# Fitting an antibody to a HEPN domain

How do you grip a surface where charged side chains, polar amides and oily leucines lie side by side? Covering a leucine is usually favorable, but covering a charge strips away water that a partner must replace. This is the problem posed by the helices and loops of our target, a HEPN domain-containing protein from Chloroflexota.

Target sequence: MNSRHTWQQEYQSEIEHAELARLNGNAGMARVCARRAAGIVIGEYLARHGYSKLTHSAYDRIALFNRLPEVDQGLKIIAQHFLLKVNKNHEFAQDLDLIKDAQILKKTLLTNEN

Starting antibody Fv: VH: QVQLQQPGTDLVKPGASVKLSCKASGYTFTGLAMHWVKQRPGQGLEWIGNIFPEYGLTNQNEKFKNKATLTVDKSSSTAYMHLSSLTSEDSAVYYCAIEYNYGSYWGQGTTLTVSS VL: DIVMTQSQKFMSTSVGDRVSVTCKASQNELSLQAWYQQKPGQSPKALIYSASKRYSGVPDRFTGSGSGTDFTLTISDVQSEDLTEYFCEQVSADSDTFGGGTKLEIK

Structure prediction before any mutation:
């Protein structure tokens, strides 16, 4: 099975689930789905750039992405949004849009893909 | 150009604490993790931990969990490492480092001497 | 934690030779592998990231290779300034581990 086609379907599904969760007022689920979407994008980026084992969580992939010397500072800040801890009410101290963040990562990292 | 400025030496007594500094310039300080590395005389490199300055996220080598505390001052673009309960085992060169634009940039290191 | 092993602490070579420094990780996991050079009295200088990619400004006589748990730094056409110490590193999501180092000495 071609992994590029599989990741696109999984990414889109997680974005759609994140959007639905947000519309239904479920901020926690929206964040979980957005992080999964970001992890799918970063996982595909890592695979294309020769990183060999992708068995880790979305969190680990995003954390490792922040260690890449070729990645722009702006993208590293966006990726860090997915690593932040939330309080007991599942809220950040800042107003972050993780769905938009995931879409920016996909657009920037995988633009010339198909 | 990227620069990481560290004091060259520090002399402290056993049992004291010290706060080592690393002042960054030439890049957006909050955009990159700052790493700290220990090297004892004639020994290899030992990673202490890192800090992501924008949000204060840290990762730390378990060996140093109760020895080192990493902080930043975003307004001065300065990273700090606080070392507590100093012993002769803490005598070493301490480096700060970042990775930026296909490069790796290291401070000159601070030589810490713990001596009675 | 990952342990990075450089089994040879010292290696003898000559200017103009081709030499390979090896490094073995204790586990195969999602991580970045790197190589550093350190001359006496100086800060480490990064050579290789992601197992095989050269940092900017690193001469092309330095080549990284390997995957999984076995990694190699190859220096072709060794220069006198290359007769110094080399460290491997494994970078995971939340930690870094350095190897013990390999010193290249004149034969």
């Amino acid at each position: 099975m071609n992994s590029r086609h599989t990741w696109q379907q999984e990414y889109q599904s997680e974005i759609e689930h994140a959007e639905l969760a947000r519309l239904n007022g479920n901020a926690g689920m929206a964040r979980v789905c957005a992080r999964r979407a970001a992890g799918i994008v970063i996982g595909e980026y890592l695979a294309r750039h020769g990183y060999s084992k992708l068995t880790h969580s979305a969190y680990d992939r995003i954390a490792l992405f922040n260690r890449l010397p070729e990645v722009d500072q702006g993208l590293k800040i966006i990726a860090q949004h997915f690593l932040l801890k939330v309080n007991k009410n599942h809220e950040f101290a800042q107003d972050l849009d993780l769905i938009k963040d995931a879409q920016i990562l996909k657009k920037t990292l995988l633009t010339n893909e198909n | 150009q990227v620069q990481l400025q560290q004091p060259g030496t520090d002399l402290v007594k056993p049992g004291a604490s010290v706060k080592l500094s690393c002042k960054a310039s030439g890049y957006t300080f909050t955009g990159l993790a700052m790493h700290w590395v220990k090297q004892r005389p004639g020994q290899g490199l030992e990673w202490i931990g890192n800090i992501f300055p924008e949000y204060g996220l840290t990762n730390q080598n378990e060996k140093f969990k109760n020895k080192a505390t990493l902080t930043v001052d975003k307004s001065s673009s300065t990273a700090y490492m606080h070392l507590s309960s100093l012993t002769s085992e803490d005598s070493a060169v301490y480096y700060c480092a970042i990775e930026y634009n296909y490069g790796s940039y290291w401070g000159q290191g601070t030589t810490l001497t713990v001596s009675s | 934690d990952i342990v990075m092993t450089q089994s040879q602490k010292f290696m003898s070579t000559s200017v103009g030779d081709r030499v390979s420094v090896t490094c073995k990780a204790s586990q195969n996991e999602l991580s970045l592998q790197a190589w550093y050079q350190q001359k006496p009295g100086q800060s480490p200088k990064a050579l290789i990231y992601s197992a095989s990619k050269r940092y900017s400004g690193v001469p092309d006589r330095f080549t990284g290779s390997g995957s999984g748990t076995d990694f190699t730094l190859t220096i072709s056409d060794v220069q006198s300034e290359d007769l110094t110490e080399y460290f491997c590193e494994q970078v995971s999501a939340d930690s870094d581990t350095f190897g013990g180092g390999t010193k290249l000495e004149i034969k």

Every structure and binding outcome here is computed, not measured. Numbering runs sequentially along each chain; binder residues are marked VH or VL, and unmarked residues belong to the target.

## VH L32N and VH E99R

Problem: VH L32 rests against Q73 and K76, and VH E99 against P69. How does binding shift, if at all, with asparagine and arginine in their places?

Solution: The prediction shifts downward, so we keep the starting design. The asparagine hydrogen-bonds to Q73 and K76, but the arginine sits near positively charged R67. Repulsion is a plausible cause, though neither change is isolated.

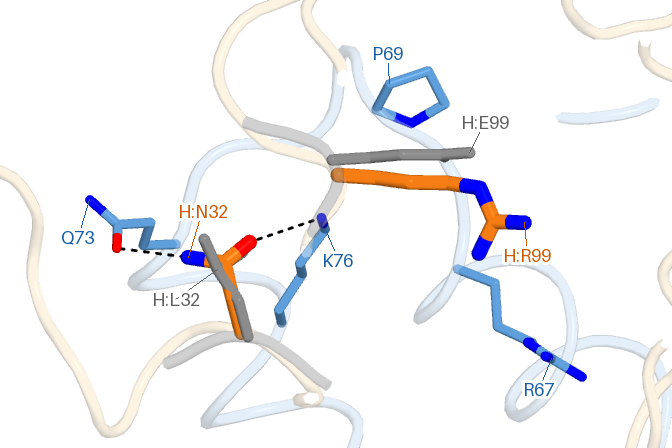
VH E99R and VH L32N near R67, P69, Q73 and K76, with old side chains gray, new ones orange and target residues blue. These views use one predicted model apiece and draw its polar contacts as dashes; some don't hold up in repeat predictions, and the text doesn't count them.

## VH Y102L and VL E29R

Problem: VH Y102 touches E70 and shares a backbone hydrogen bond with P69, while VL E29 grazes K53 and H56. Would leucine and arginine make binding worse or better?

Solution: Neither, in the model, and we set the variant aside. The leucine contacts P69 and E70, perhaps offsetting the loss of both its own backbone bond to P69 and that of VH N101.

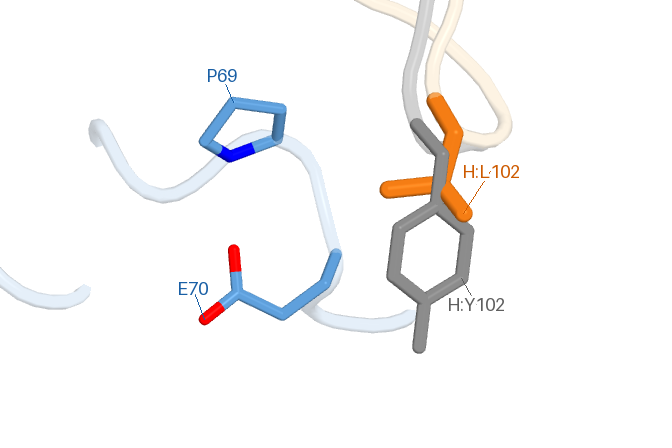
VH Y102L beside P69 and E70.

## VL L30F and VL V91I

Problem: VL L30, in CDR-L1, lies against K53, H56 and L64, and VL V91 against R67. Do phenylalanine and isoleucine strengthen, weaken or preserve binding?

Solution: They strengthen predicted binding, and this becomes the best design so far. The phenylalanine gives up H56, backbone hydrogen bond included, but adds L46, L54 and T55, while the isoleucine stays on R67. The ring probably covers this partly hydrophobic patch more fully, although either change could contribute.

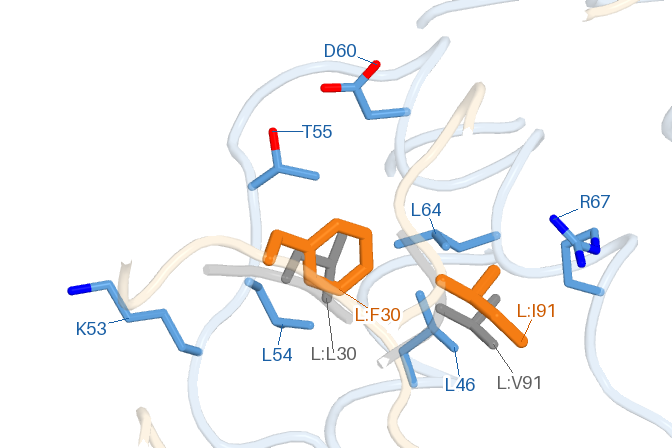
VL L30F and VL V91I among L46, K53, L54, T55, L64 and R67.

## VH Y55Q and VH E99M

Problem: VH Y55 hydrogen-bonds to H81 and leans on L84; VH E99 touches P69. Which way, if any, does binding shift with glutamine and methionine?

Solution: Downward, by prediction. The glutamine keeps L84 but trades H81 for the backbone of K85, and the methionine loses P69. Removing an aromatic surface and a negative charge near R67 may both be costly.

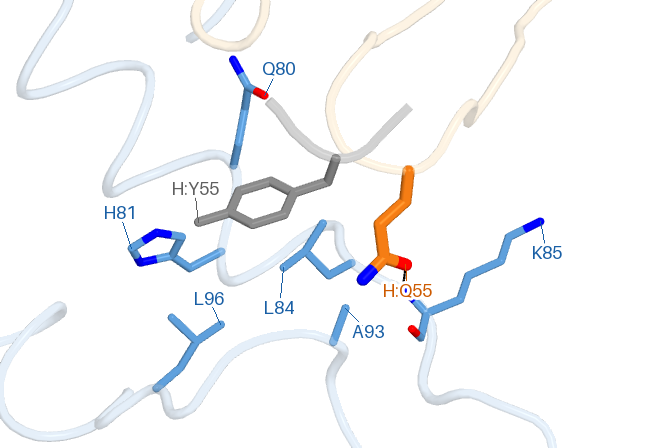
VH Y55Q near H81, L84 and K85.

## VH N50L and VL N28F

Problem: VH N50 only brushes R67, and VL N28 has no consistent partner. Suppose they become leucine and phenylalanine: is binding better or worse?

Solution: It is predicted to be about the same, so neither is kept. The leucine meets R67 and the ring meets L54, but extra contact need not bring a net gain.

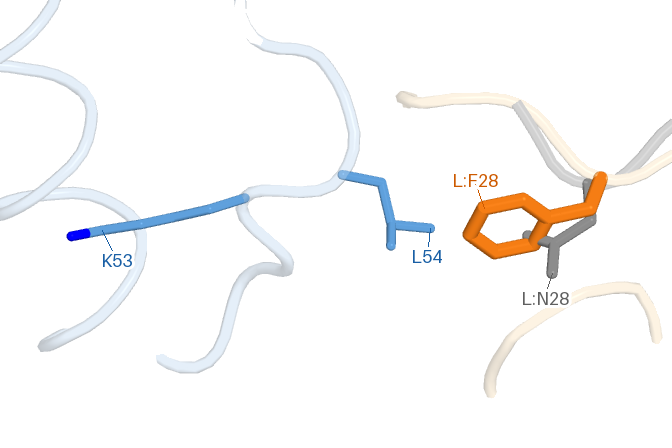
VL N28F beside K53 and L54.

## VH L32R and VL S31R

Problem: VH L32 contacts Q73 and K76, whereas VL S31 scarcely reaches L64. Would you expect two arginines to strengthen, weaken or preserve binding?

Solution: They weaken it, by the computed estimate. VH R32 brings positive charge close to K76, and VL R31 finds no stable partner. Like charges again offer a likely explanation.

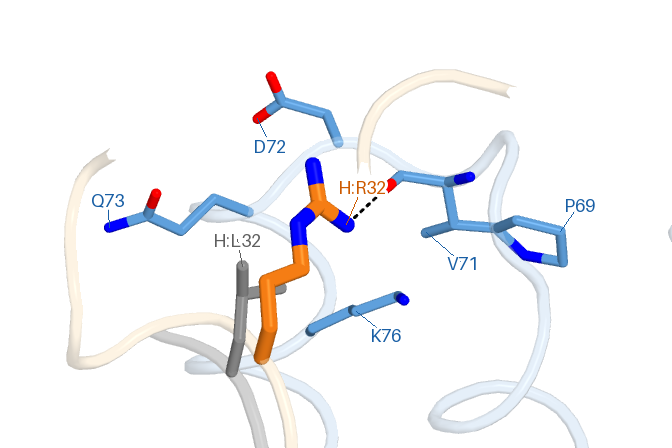
VH L32R near D72, Q73 and K76.

## VH G103S

Problem: VH G103, in CDR-H3, skims P69. Does binding shift when it gains a serine side chain?

Solution: The prediction hardly moves, and glycine stays. Serine also only skims P69, apparently adding little.

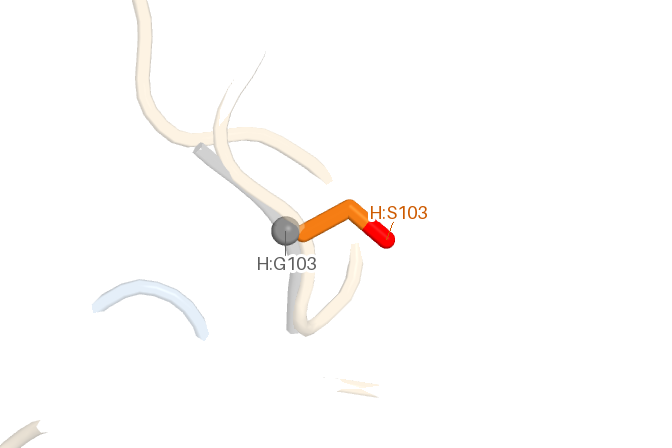
VH G103S, with no target residue close enough to draw.

## VH T30I

Problem: VH T30, in CDR-H1, makes glancing contact with I77. Would isoleucine make a worse binder or a better one?

Solution: Better, the model says, and we carry it forward. Isoleucine settles against I77, suggesting a useful hydrophobic match. CDR-H2 also adjusts, which may contribute: VH F52 reaches L83, VH E54 hydrogen-bonds to H81, and VH Y55 moves its hydrogen bond from H81 to D95.

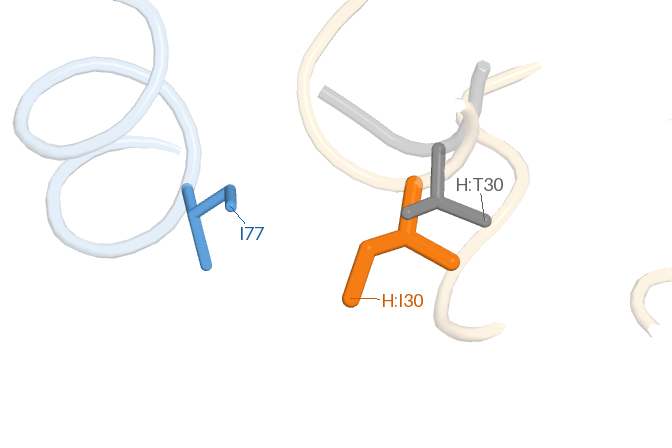
VH T30I beside I77.

## VH G31M and VH Y55V

Problem: VH G31 lightly touches Q73, K76, I77 and Q80. VH Y55 now covers L84 and L96 and bonds to D95. Do methionine and valine strengthen, weaken or preserve binding?

Solution: They greatly weaken predicted binding. Methionine contacts Q73 and I77, while VH I30 loses I77 and VH T28 loses its bond to Q73. Valine retains only L84. Crowding in CDR-H1, the loss of tyrosine's reach, or both could be responsible.

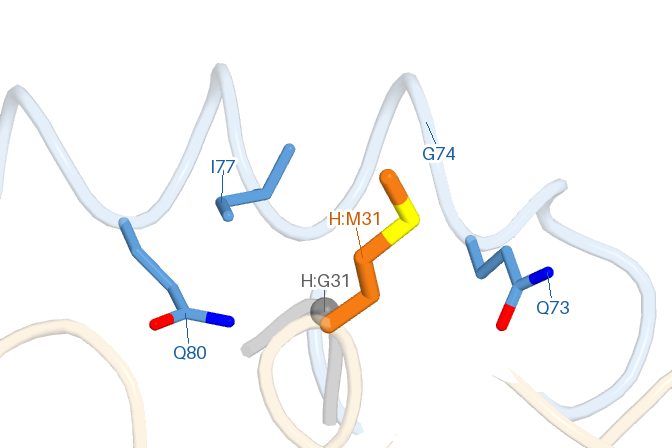
VH G31M among Q73, G74, I77 and Q80.

## VH L57K and VH Y102R

Problem: VH L57 rests on L83, and VH Y102 engages P69 and E70. How does binding respond to lysine and arginine?

Solution: Modelled binding shifts downward. Yet lysine keeps L83 and hydrogen-bonds to Y59, and arginine preserves the tyrosine's contacts. The cost may lie in a disturbed CDR-H2, where VH E54 loses its bond to H81 and VH Y55 lets go of D95 and L96.

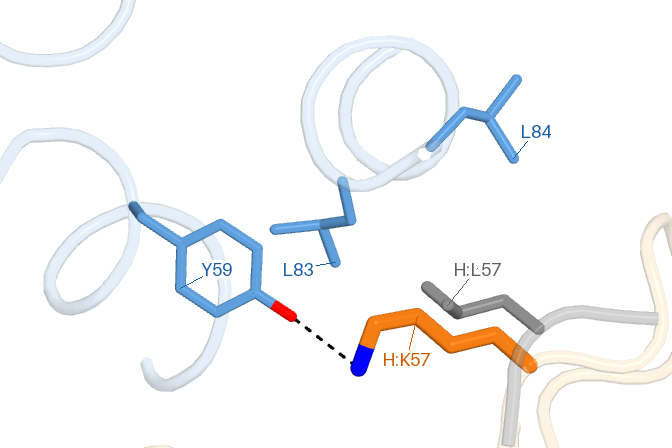
VH L57K near Y59, L83 and L84.

## VH Y100R and VL D96F

Problem: VH Y100 hydrogen-bonds to Q73, and VL D96 forms a salt bridge with R67. Would arginine and phenylalanine leave the binder better or worse?

Solution: Far worse, by prediction. No reliable bound arrangement emerges, so we cannot describe new contacts. Removing a charge partner of R67 while adding a cation near K76 is a reasonable suspect.

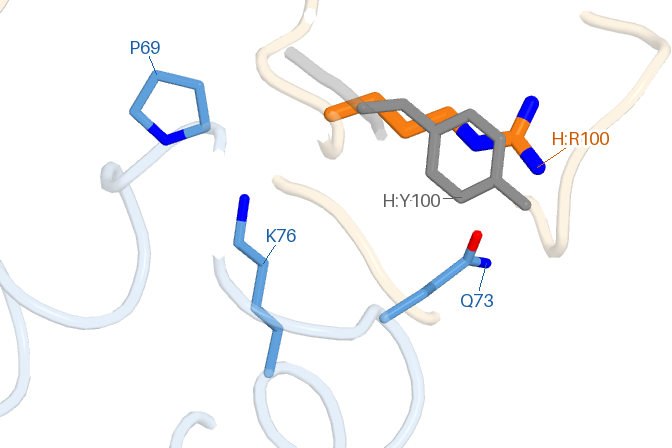
VH Y100R with P69, Q73 and K76.

## VH N59F and VH Y102W

Problem: VH N59 just reaches the target's Y59, and VH Y102 meets P69 and E70. What is your estimate for phenylalanine and tryptophan: stronger, weaker or preserved binding?

Solution: Weaker, as computed. Phenylalanine gains Y59 and A63, and tryptophan keeps the existing contacts. Elsewhere, the contact with I77 and the bonds to H81 and D95 disappear, so the larger rings may alter how VH sits.

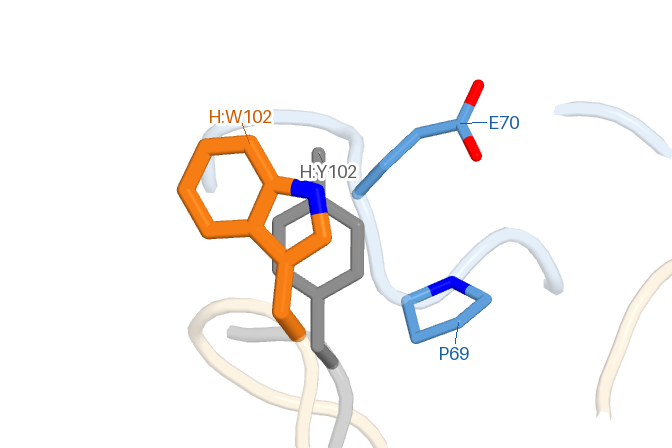
VH Y102W beside P69 and E70.

## VH L32D

Problem: VH L32 lies against Q73 and K76. How does binding shift, if at all, with aspartate?

Solution: It shows no clear predicted shift, and leucine stays. Aspartate gains a salt bridge to K76 and a hydrogen bond to Q73, but VH E54, VH Y55 and VH Y100 lose hydrogen bonds. Those losses and the cost of dehydrating a charge may cancel the gain.

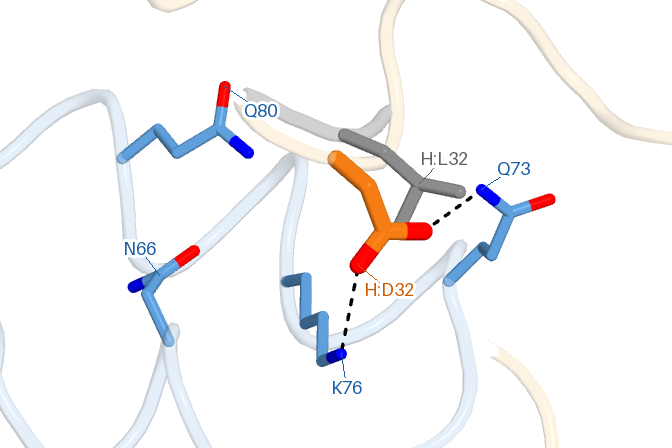
VH L32D among N66, Q73, K76 and Q80.

## VL S92T

Problem: VL S92, in CDR-L3, grazes L64. Would threonine bind worse or better?

Solution: Neither, according to the model, so we keep serine. The contact remains marginal, and the extra methyl group seems to have little to do.

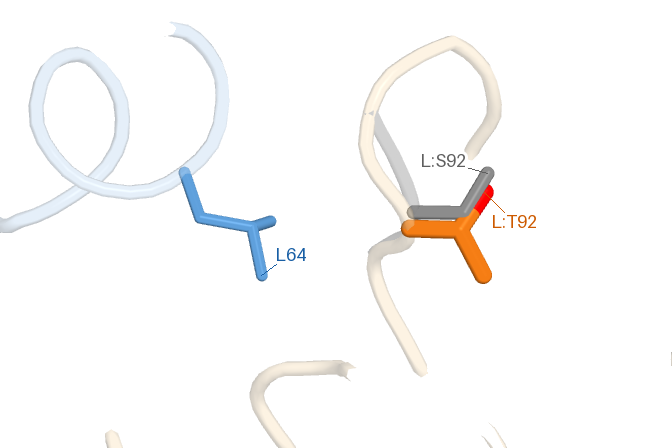
VL S92T near L64.

## VH L57N and VH G103S

Problem: VH L57 contacts L83, and VH G103 skims P69. Do asparagine and serine together strengthen, weaken or preserve binding?

Solution: They strengthen it, by this prediction, and both are kept. Asparagine lies against L84 instead of L83, while serine remains peripheral. Serine alone made little difference in an earlier background, which points toward the asparagine or the combination. The contacts do not explain the gain.

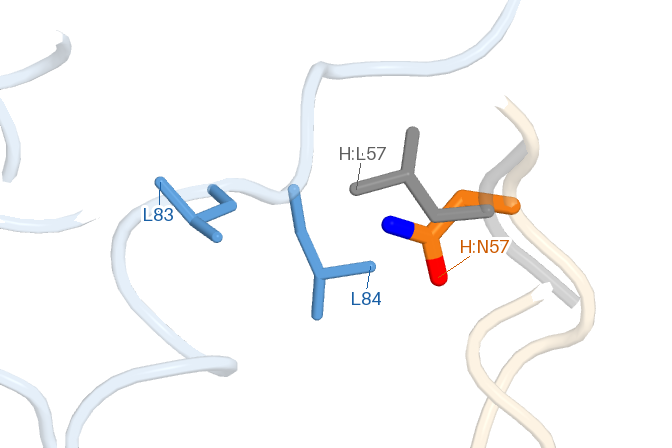
VH L57N beside L83 and L84.

## What this target wants

The best design overall carries VL L30F, VL V91I, VH T30I, VH L57N and VH G103S. It is predicted to bind far better than the start, with a confidently modelled interface.

Final sequence: VH: QVQLQQPGTDLVKPGASVKLSCKASGYTFIGLAMHWVKQRPGQGLEWIGNIFPEYGNTNQNEKFKNKATLTVDKSSSTAYMHLSSLTSEDSAVYYCAIEYNYSSYWGQGTTLTVSS VL: DIVMTQSQKFMSTSVGDRVSVTCKASQNEFSLQAWYQQKPGQSPKALIYSASKRYSGVPDRFTGSGSGTDFTLTISDVQSEDLTEYFCEQISADSDTFGGGTKLEIK

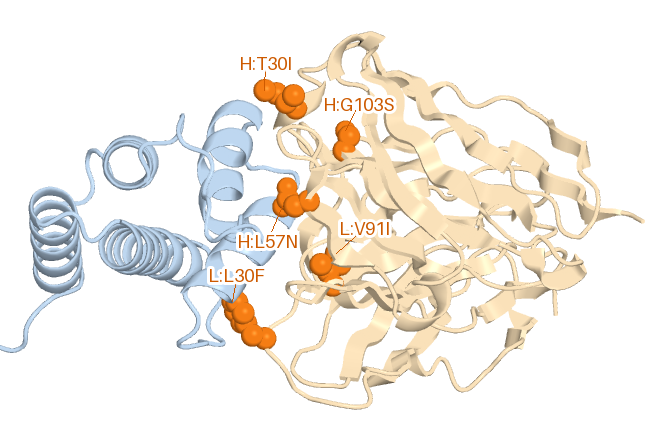
The final complex, with the target pale blue, the binder pale orange and changed side chains as orange spheres.

The predictions favor acidic partners for R67, which forms salt bridges with VH E99 and VL D96 in the final model. Nearby, the backbones of VH N101 and VH Y102 hold P69, and VH Y100 bonds to Q73.

They also favor aromatic cover on both flanks: VL F30 over K53, T55 and L64, VH F52 over Q80 and L83, and VH Y55 over L84 and L96. Isoleucine suits VL 91 and VH 30, although the I77 contact is not prominent in the final model, and neutral asparagine suits VH 57.

Though the evidence comes from paired changes, the predictions argue against positive charge near R67 or K76, bulk at VH 31, and smaller replacements for VH Y55. They favor new contacts only when the rest of the interface does not pay too much for them.